# Editing a nanobody against a plant NAD(P)-binding protein

The target is an NAD(P)-binding domain-containing protein from Mesangiospermae.

Target sequence, possibly a single domain: MSGKVVCVTGASGYIASWLVKLLLQKGYAVKGSVRDPEEPKKTEHLRQLEGANERLHLLKGNLLEGFI

Starting nanobody, numbered sequentially along the chain: QVQLQESGGGLVQAGGSLRLSCAASGRTISDYSMAWFRQTPGKEREFVAAIDWSSGAELYADSVKGRLTISRGNAKNTVSLQMNVLKPDDTAVYYCAAEREAGGRIEEYWGQGTQVTVSS

Predicted complex (target, then binder):
């Protein structure tokens, strides 16, 4: 259960942000794709989520295409 | 363009059930995450449930967990919300939403909403 990784594309999107939040709450590690992981306006709401410091990894968009 | 149309809303007694459906047209929704939100007048839109397109994970707000079930019918290009053991607090307009990332942009589409009214 814990230690499983879920990929969420377009993680800064409205629906995707809810998915990231709830997956972190369930103990998953999350790899989220965003256009620019260094753009605070699009990512700060994700990085502030409970569990994000330990289990959220934001990646530039195309880096998730080969995931799984 | 994706167009979303909700159906299945109505008046129901507390403890009853409803099944909402969201039909998508314009494009297939197999690579979109799908969600249901609800809103009552004067309050912010509340997350209800979602399915992540890539993992298939189904996620629910705590207030509806165990009572509502989201499901996806990709062959029919639909998403549904089965609503059981309804409470007056579930009264709201329910919105279907679809979202994906394409070319670095977030594409986000919303239906017009369907009213669910739960009488005590």
């Amino acid at each position: 259960m814990s230690g499983k990784v879920v990929c969420v594309t377009g993680a800064s999107g409205y629906i995707a942000s809810w998915l990231v939040k709830l997956l972190l709450q369930k103990g998953y590690a999350v790899k989220g794709s965003v256009r620019d992981p260094e753009e605070p306006k699009k990512t700060e709401h994700l990085r502030q989520l409970e569990g994000a410091n330990e289990r959220l990894h934001l990646l530039k968009g195309n880096l998730l295409e080969g995931f799984i | 363009q994706v167009q979303l149309q909700e159906s299945g809303g109505g008046l129901v007694q507390a403890g009853g059930s409803l099944r909402l459906s969201c039909a998508a047209s314009g494009r297939t929704i197999s690579d979109y995450s799908m969600a249901w939100f609800r809103q009552t007048p004067g309050k912010e839109r509340e997350f209800v449930a979602a399915i992540d397109w890539s993992s298939g994970a189904e996620l629910y707000a705590d207030s509806v967990k165990g009572r509502l079930t989201i499901s996806r019918g990709n062959a029919k290009n639909t998403v549904s919300l089965q609503m059981n053991v309804l409470k007056p607090d579930d009264t709201a307009v329910y919105y279907c939403a679809a979202e994906r990332e394409a070319g670095g942009r977030i594409e986000e589409y919303w239906g017009q909403g369907t009213q669910v009214t739960v009488s005590s």

None of these binders has been made or assayed; all structures and binding effects are predictions.

## 1. A50→M

The edit A50→M, in CDR2, is expected to hurt. The alanine only grazes target I15 and L19, while methionine rests against both. Binder A97 also gains contact with I15, but binder L59 loses target L23 and K26, and binder E99 loses its packing against target Y14. The extra bulk may unseat its neighbours. The starting design remains the template, the best design so far and the one on which the next mutant is built.

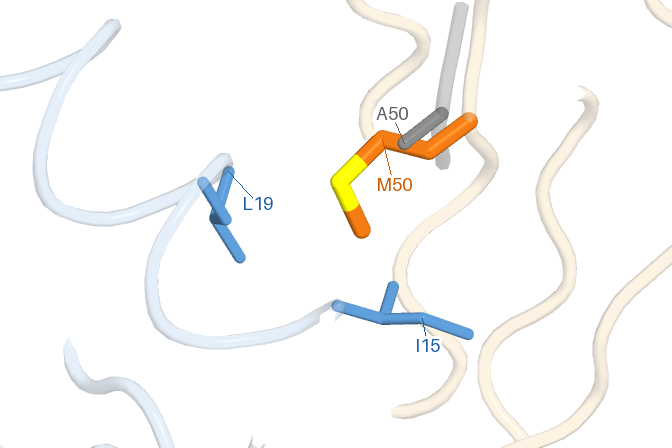
A50→M beside target I15 and L19, with the old side chain in gray, the new one in orange and target residues in blue. Throughout, dashed lines are the polar contacts of just the one model drawn; the text goes by what most predictions agree on, which may be fewer bonds.

## 2. S54→P

With S54→P, predicted affinity is about the same. This CDR2 serine brushes target C7, in a strand. Proline makes no lasting contact, and the neighbouring binder W53 loses its hydrogen bond to target T9, apparently at little net cost. The template keeps S54.

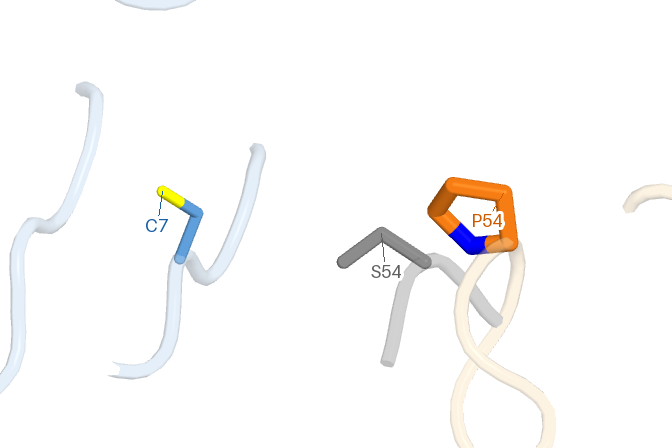
S54→P near target C7.

## 3. L59→M + I106→L

The mutant L59→M + I106→L is a poorer predicted binder and is set aside. In CDR2, M59 meets the same helical target residues as leucine: L19, L22, L23 and K26. In CDR3, L106 holds target G13 but lets go of G10. Binder A50 gains contact with target L19. Either the lost glycine contact or methionine's greater flexibility could be responsible.

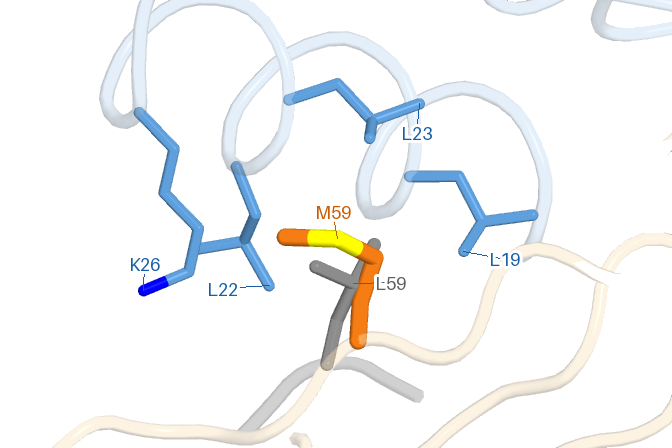
L59→M with target L19, L22, L23 and K26.

## 4. S33→D + D52→M

Predicted affinity is higher with S33→D + D52→M. Position 33, in CDR1, only skims target I15 and L19 before and after. In CDR2, D52 lies against target L19, whereas M52 also reaches V6 and V8 on the target strand.

Burying a carboxylate among aliphatic side chains strips it of water without offering a polar partner. Methionine therefore seems the likelier source of the gain, although the pairing prevents assigning credit. Both edits enter the template.

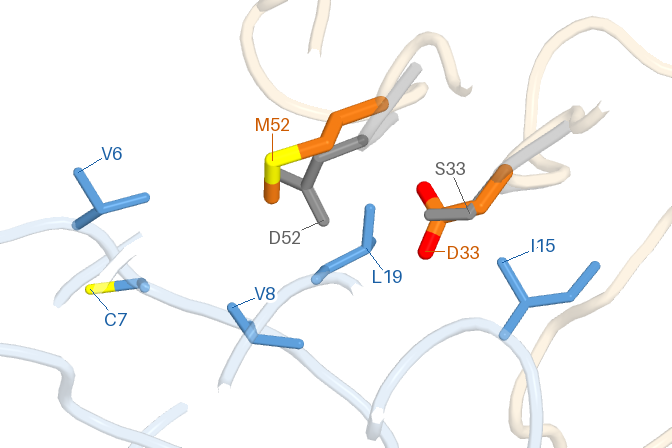
S33→D + D52→M with target V6, C7, V8, I15 and L19.

## 5. E108→D

The predicted effect of E108→D is neutral. Both acids make only glancing contact with target Y14 from this CDR3 position. Shortening the side chain preserves its charge and adds no interaction, so the template stays as it is.

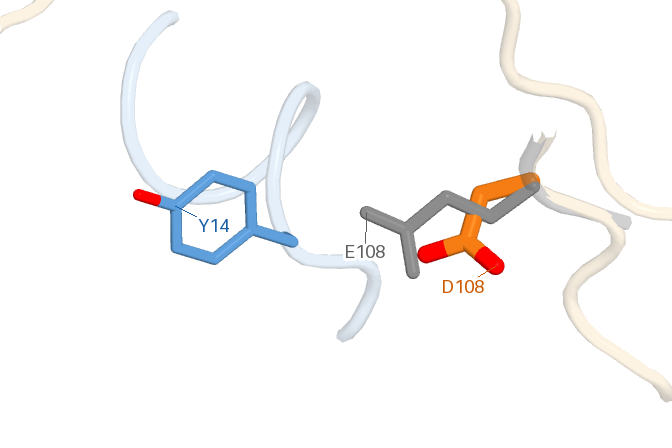
E108→D beside target Y14.

## 6. S54→N

S54→N is expected to help. Where serine merely brushes target C7, asparagine forms a hydrogen bond to its backbone. The longer side chain probably brings its amide within reach of a strand backbone group that the serine hydroxyl cannot engage. N54 is carried forward.

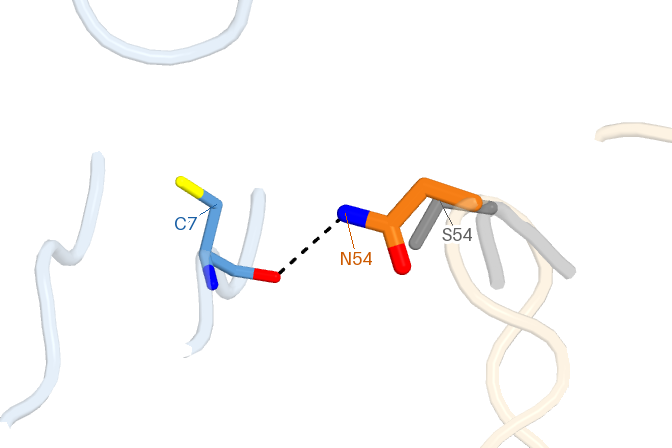
S54→N next to target C7.

## 7. A35→I + W53→L

Predicted affinity is far lower for A35→I + W53→L, and neither edit is kept. In the template, A35 of CDR1 sits against target I15, and W53 of CDR2 hydrogen-bonds to target T9. The mutant cannot be placed reliably on the target, so its contacts are unknown. Isoleucine may crowd I15, and leucine lacks tryptophan's ring NH donor; either could contribute.

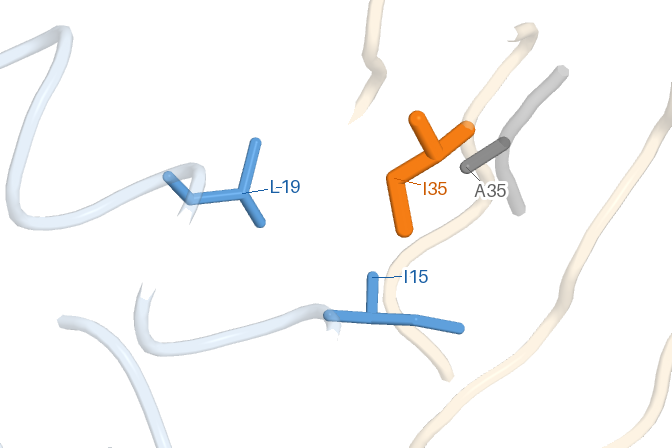
A35→I with target I15 and L19.

## 8. A57→M + E108→R

A57→M + E108→R gives a better predicted binder and becomes the template. A57, in CDR2, has no stable partner, but methionine extends to target V6, L23 and Y28, a largely nonpolar patch suited to its flexible side chain. R108 lies against target Y14, which glutamate hardly reaches, and arginine often pairs well with aromatic rings. Both edits add contact, so either or both may account for the gain.

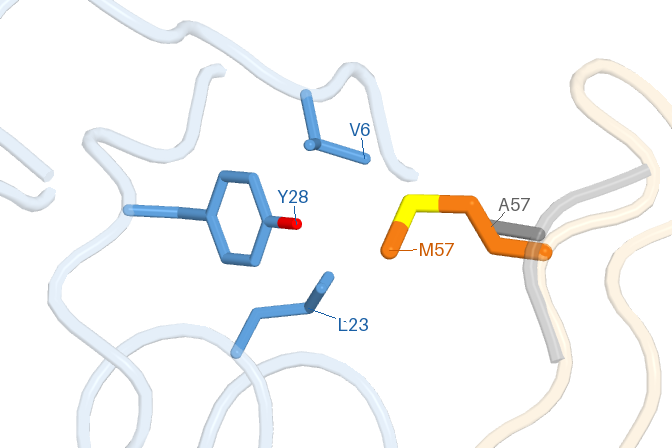
A57→M among target V6, L23 and Y28.

## 9. A97→F + E99→F

The predicted effect of A97→F + E99→F, both in CDR3, is strongly negative. A97 originally just grazes target I15. E99 fits against target G13, Y14 and I15 and hydrogen-bonds to the backbone of Y14, I15 and A16. These begin a helix, where free NH groups welcome a carboxylate.

The mutant docks differently, with F97 on target W18 and L19, and F99 on those and L22. Phenylalanine cannot replace the hydrogen bonds, and the new nonpolar contacts apparently do not compensate. The pair is dropped.

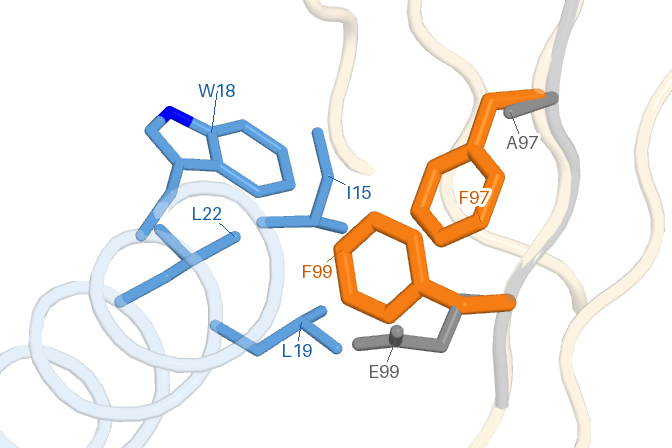
A97→F + E99→F with target I15, W18, L19 and L22, the old binder overlaid on the new pose.

## 10. R108→G

R108→G leaves predicted affinity essentially level. Glycine gives up target Y14, while binder F37 loses target I15 and binder L59 loses target L22. The contacts do not explain why this costs so little. The result suggests that M57 matters more than R108 in mutant 8, though the template retains the arginine.

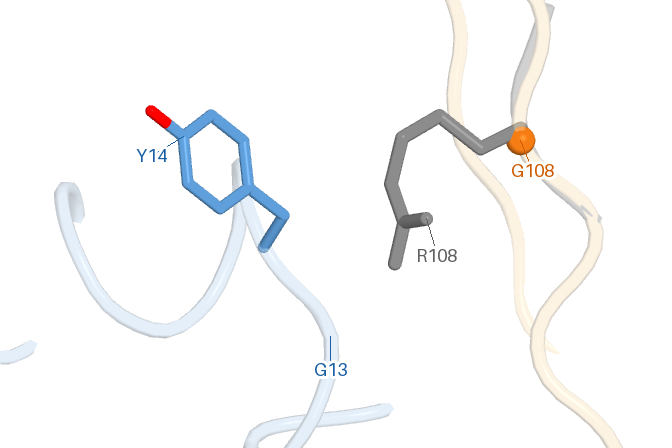
R108→G near target G13 and Y14.

## 11. L59→I + R105→L

L59→I + R105→L is expected neither to help nor to hurt. Isoleucine preserves the contacts with target L19, L22 and L23 but misses K26, suggesting that the leucines are the more important partners. Position 105, in CDR3, has no persistent contact as arginine or leucine. The template is unchanged.

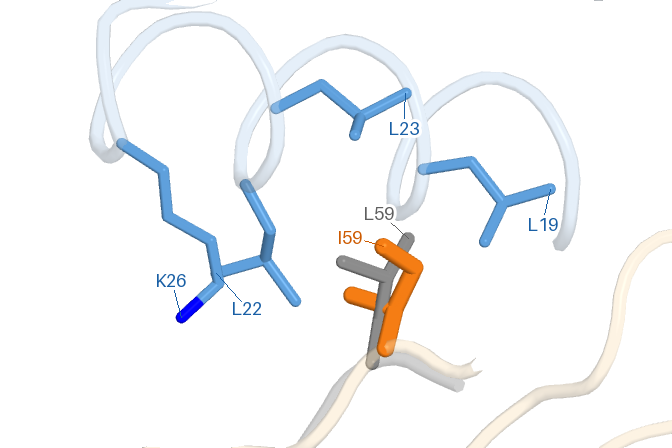
L59→I facing target L19, L22, L23 and K26.

## 12. E99→Y

On its own, E99→Y makes a far poorer predicted binder, with no dependable binding arrangement. Tyrosine is bulky and neutral, and its hydroxyl is probably no substitute for a carboxylate bonded to the backbone of target Y14, I15 and A16. Losing E99 could thus be enough to explain mutant 9 as well. The glutamate stays.

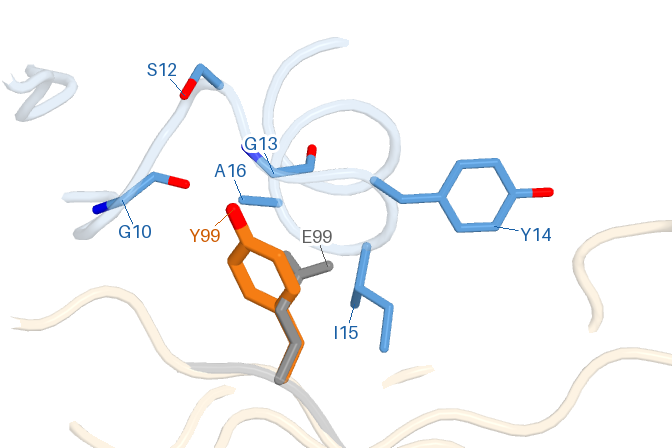
E99→Y overlaid on the template's pose, with target G10 and S12 through A16.

## 13. R105→Y + I106→G

R105→Y + I106→G is expected to hurt badly and is not adopted. Y105 gains a hydrogen bond to target E39 and leans on K42, but G106 abandons target G10 and G13. Elsewhere, binder D33, F37 and M52 lose target L19, I15 and V6, respectively.

Target glycines leave their backbone open to close approach by a side chain such as isoleucine. Removing that cover plausibly loosens the interface, although the tyrosine may share the blame.

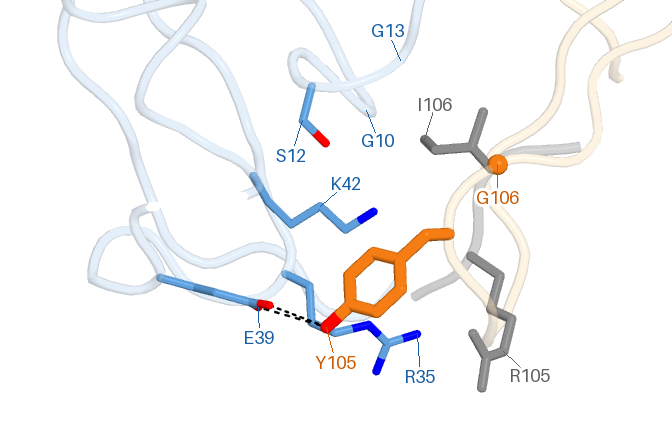
R105→Y + I106→G with target G10, S12, G13, R35, E39 and K42.

## 14. A98→S + R105→A

Little changes in predicted affinity with A98→S + R105→A, and the template is retained. In CDR3, position 98 only skims target I15 as alanine or serine, and position 105 still lacks a steady partner. Neither side chain seems to bear much of the interface.

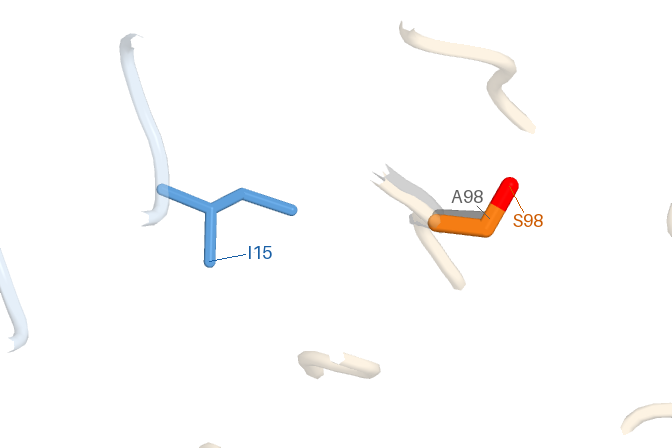
A98→S beside target I15.

## 15. A97→L + I106→T

For A97→L + I106→T, predicted affinity is much lower. L97 presses against target Y14 and I15, T106 loses target G10 and G13, and the binder shifts. Binder D33 trades target L19 for I15, binder M52 trades V6 for I15 and A16, and binder F37 loses I15.

Leucine may wedge the surfaces out of register, or the smaller, polar threonine may fail to cover the glycine loop. The two causes cannot be separated here, and both edits are discarded.

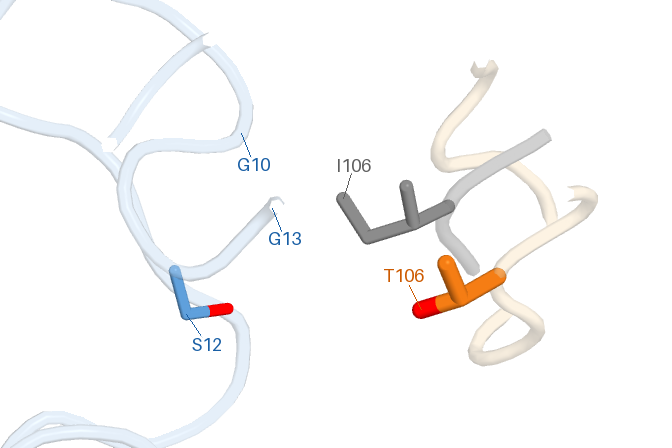
I106→T near target G10, S12 and G13.

## 16. E99→D

E99→D has a strongly negative predicted effect, and no trustworthy complex emerges. Aspartate keeps the charge but is one methylene shorter, probably too short to bond with the backbone of target Y14, I15 and A16 while the other contacts hold. Together with E99→Y, this suggests that the site needs both a carboxylate and the reach to deliver it. The template keeps E99.

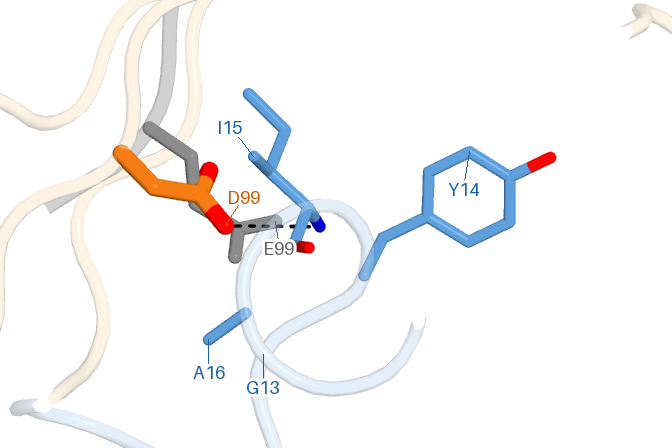
E99→D with target G13, Y14, I15 and A16.

## 17. I106→L

I106→L alone is a comparable predicted binder, so isoleucine stays. Leucine covers both target G10 and G13 here, as might be expected of a similarly sized aliphatic residue. This casts suspicion on L59→M in mutant 3, but only tentatively, because that mutant has a different template and its L106 misses G10.

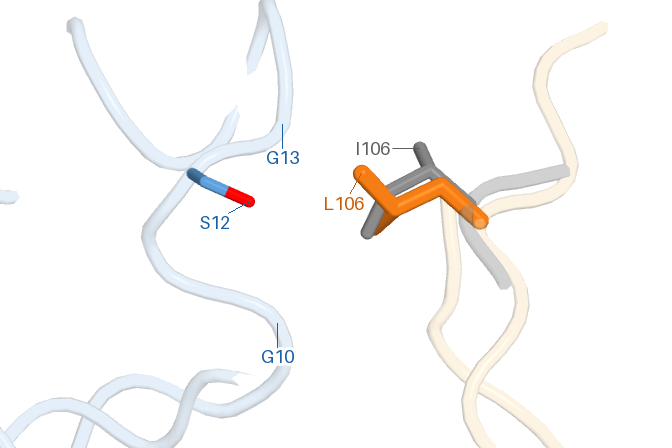
I106→L beside target G10, S12 and G13.

## 18. A35→W

A35→W is expected to hurt severely and is rejected. Alanine fits against target I15, whereas the tryptophan mutant finds no convincing placement. There is probably room here for little more than a methyl group, which would also account for the result with isoleucine in mutant 7.

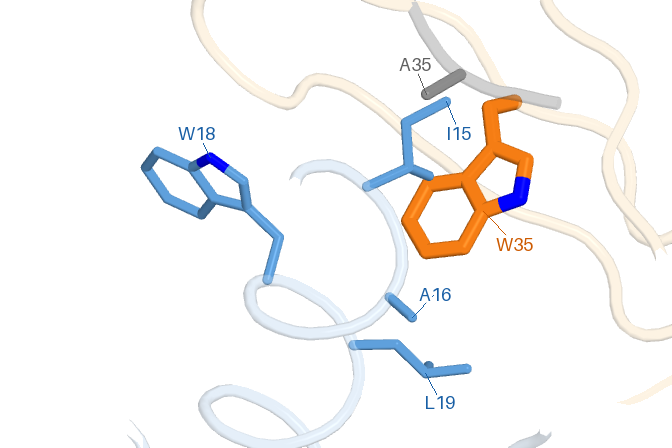
A35→W with target I15, A16, W18 and L19.

## 19. G104→E + R105→E

The predicted effect of G104→E + R105→E is negligible. In CDR3, E104 settles against target R35, which glycine scarcely meets, while E105 has no steady contact. Binder E101 also gains a hydrogen bond to target S33. The added contacts do not explain the flat result, and neither edit is carried forward.

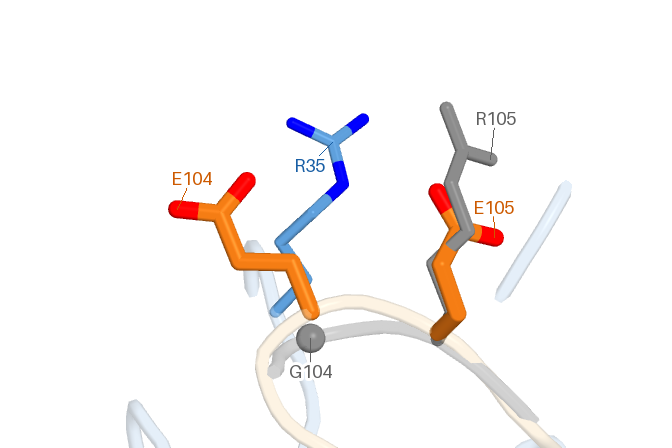
G104→E + R105→E near target R35.

## The final design and what the target favors

The best design is mutant 8, carrying S33→D + D52→M + S54→N + A57→M + E108→R. It is a far better predicted binder than the start, and its interface is modelled with confidence.

Final sequence: QVQLQESGGGLVQAGGSLRLSCAASGRTISDYDMAWFRQTPGKEREFVAAIMWNSGMELYADSVKGRLTISRGNAKNTVSLQMNVLKPDDTAVYYCAAEREAGGRIERYWGQGTQVTVSS

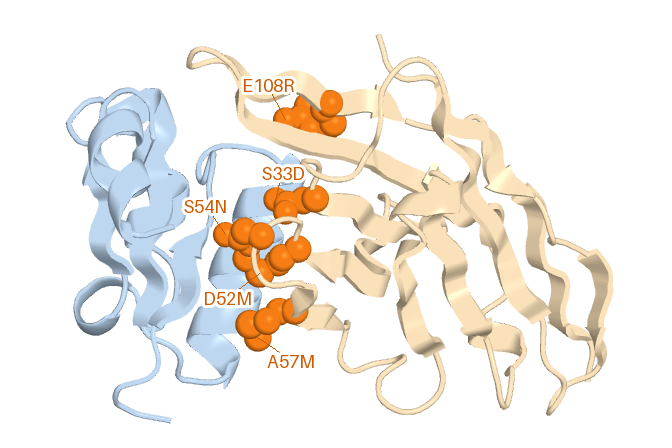
The final complex, with the target in pale blue, the binder in pale orange and side chains that differ from the start as orange spheres.

The predictions favor glutamate at binder position 99, bonded to the backbone of target Y14, I15 and A16. Nearby, they favor a small residue at binder 35 against target I15, and isoleucine or leucine at binder 106 over target G10 and G13. The framework aromatics F37, F47 and W110 together cover target Y14, I15, W18 and L22, although no mutant tests them.

In CDR2, the predictions favor nonpolar side chains with enough reach: methionine at 52 and 57 for the target surface formed by V6, V8, L19, L23 and Y28, and leucine or isoleucine at 59 along the target helix. Asparagine at binder 54 adds a hydrogen bond to the backbone of target C7. Binder positions 98, 104, 105 and 108 appear more tolerant.

The changes predicted to be worth avoiding are replacing E99, even with aspartate, and adding bulk at binder 35 or 50. Enlarging A97 and shrinking I106 also look risky, though that evidence comes only from paired edits. Extra contact seems to pay only when the existing interface stays seated.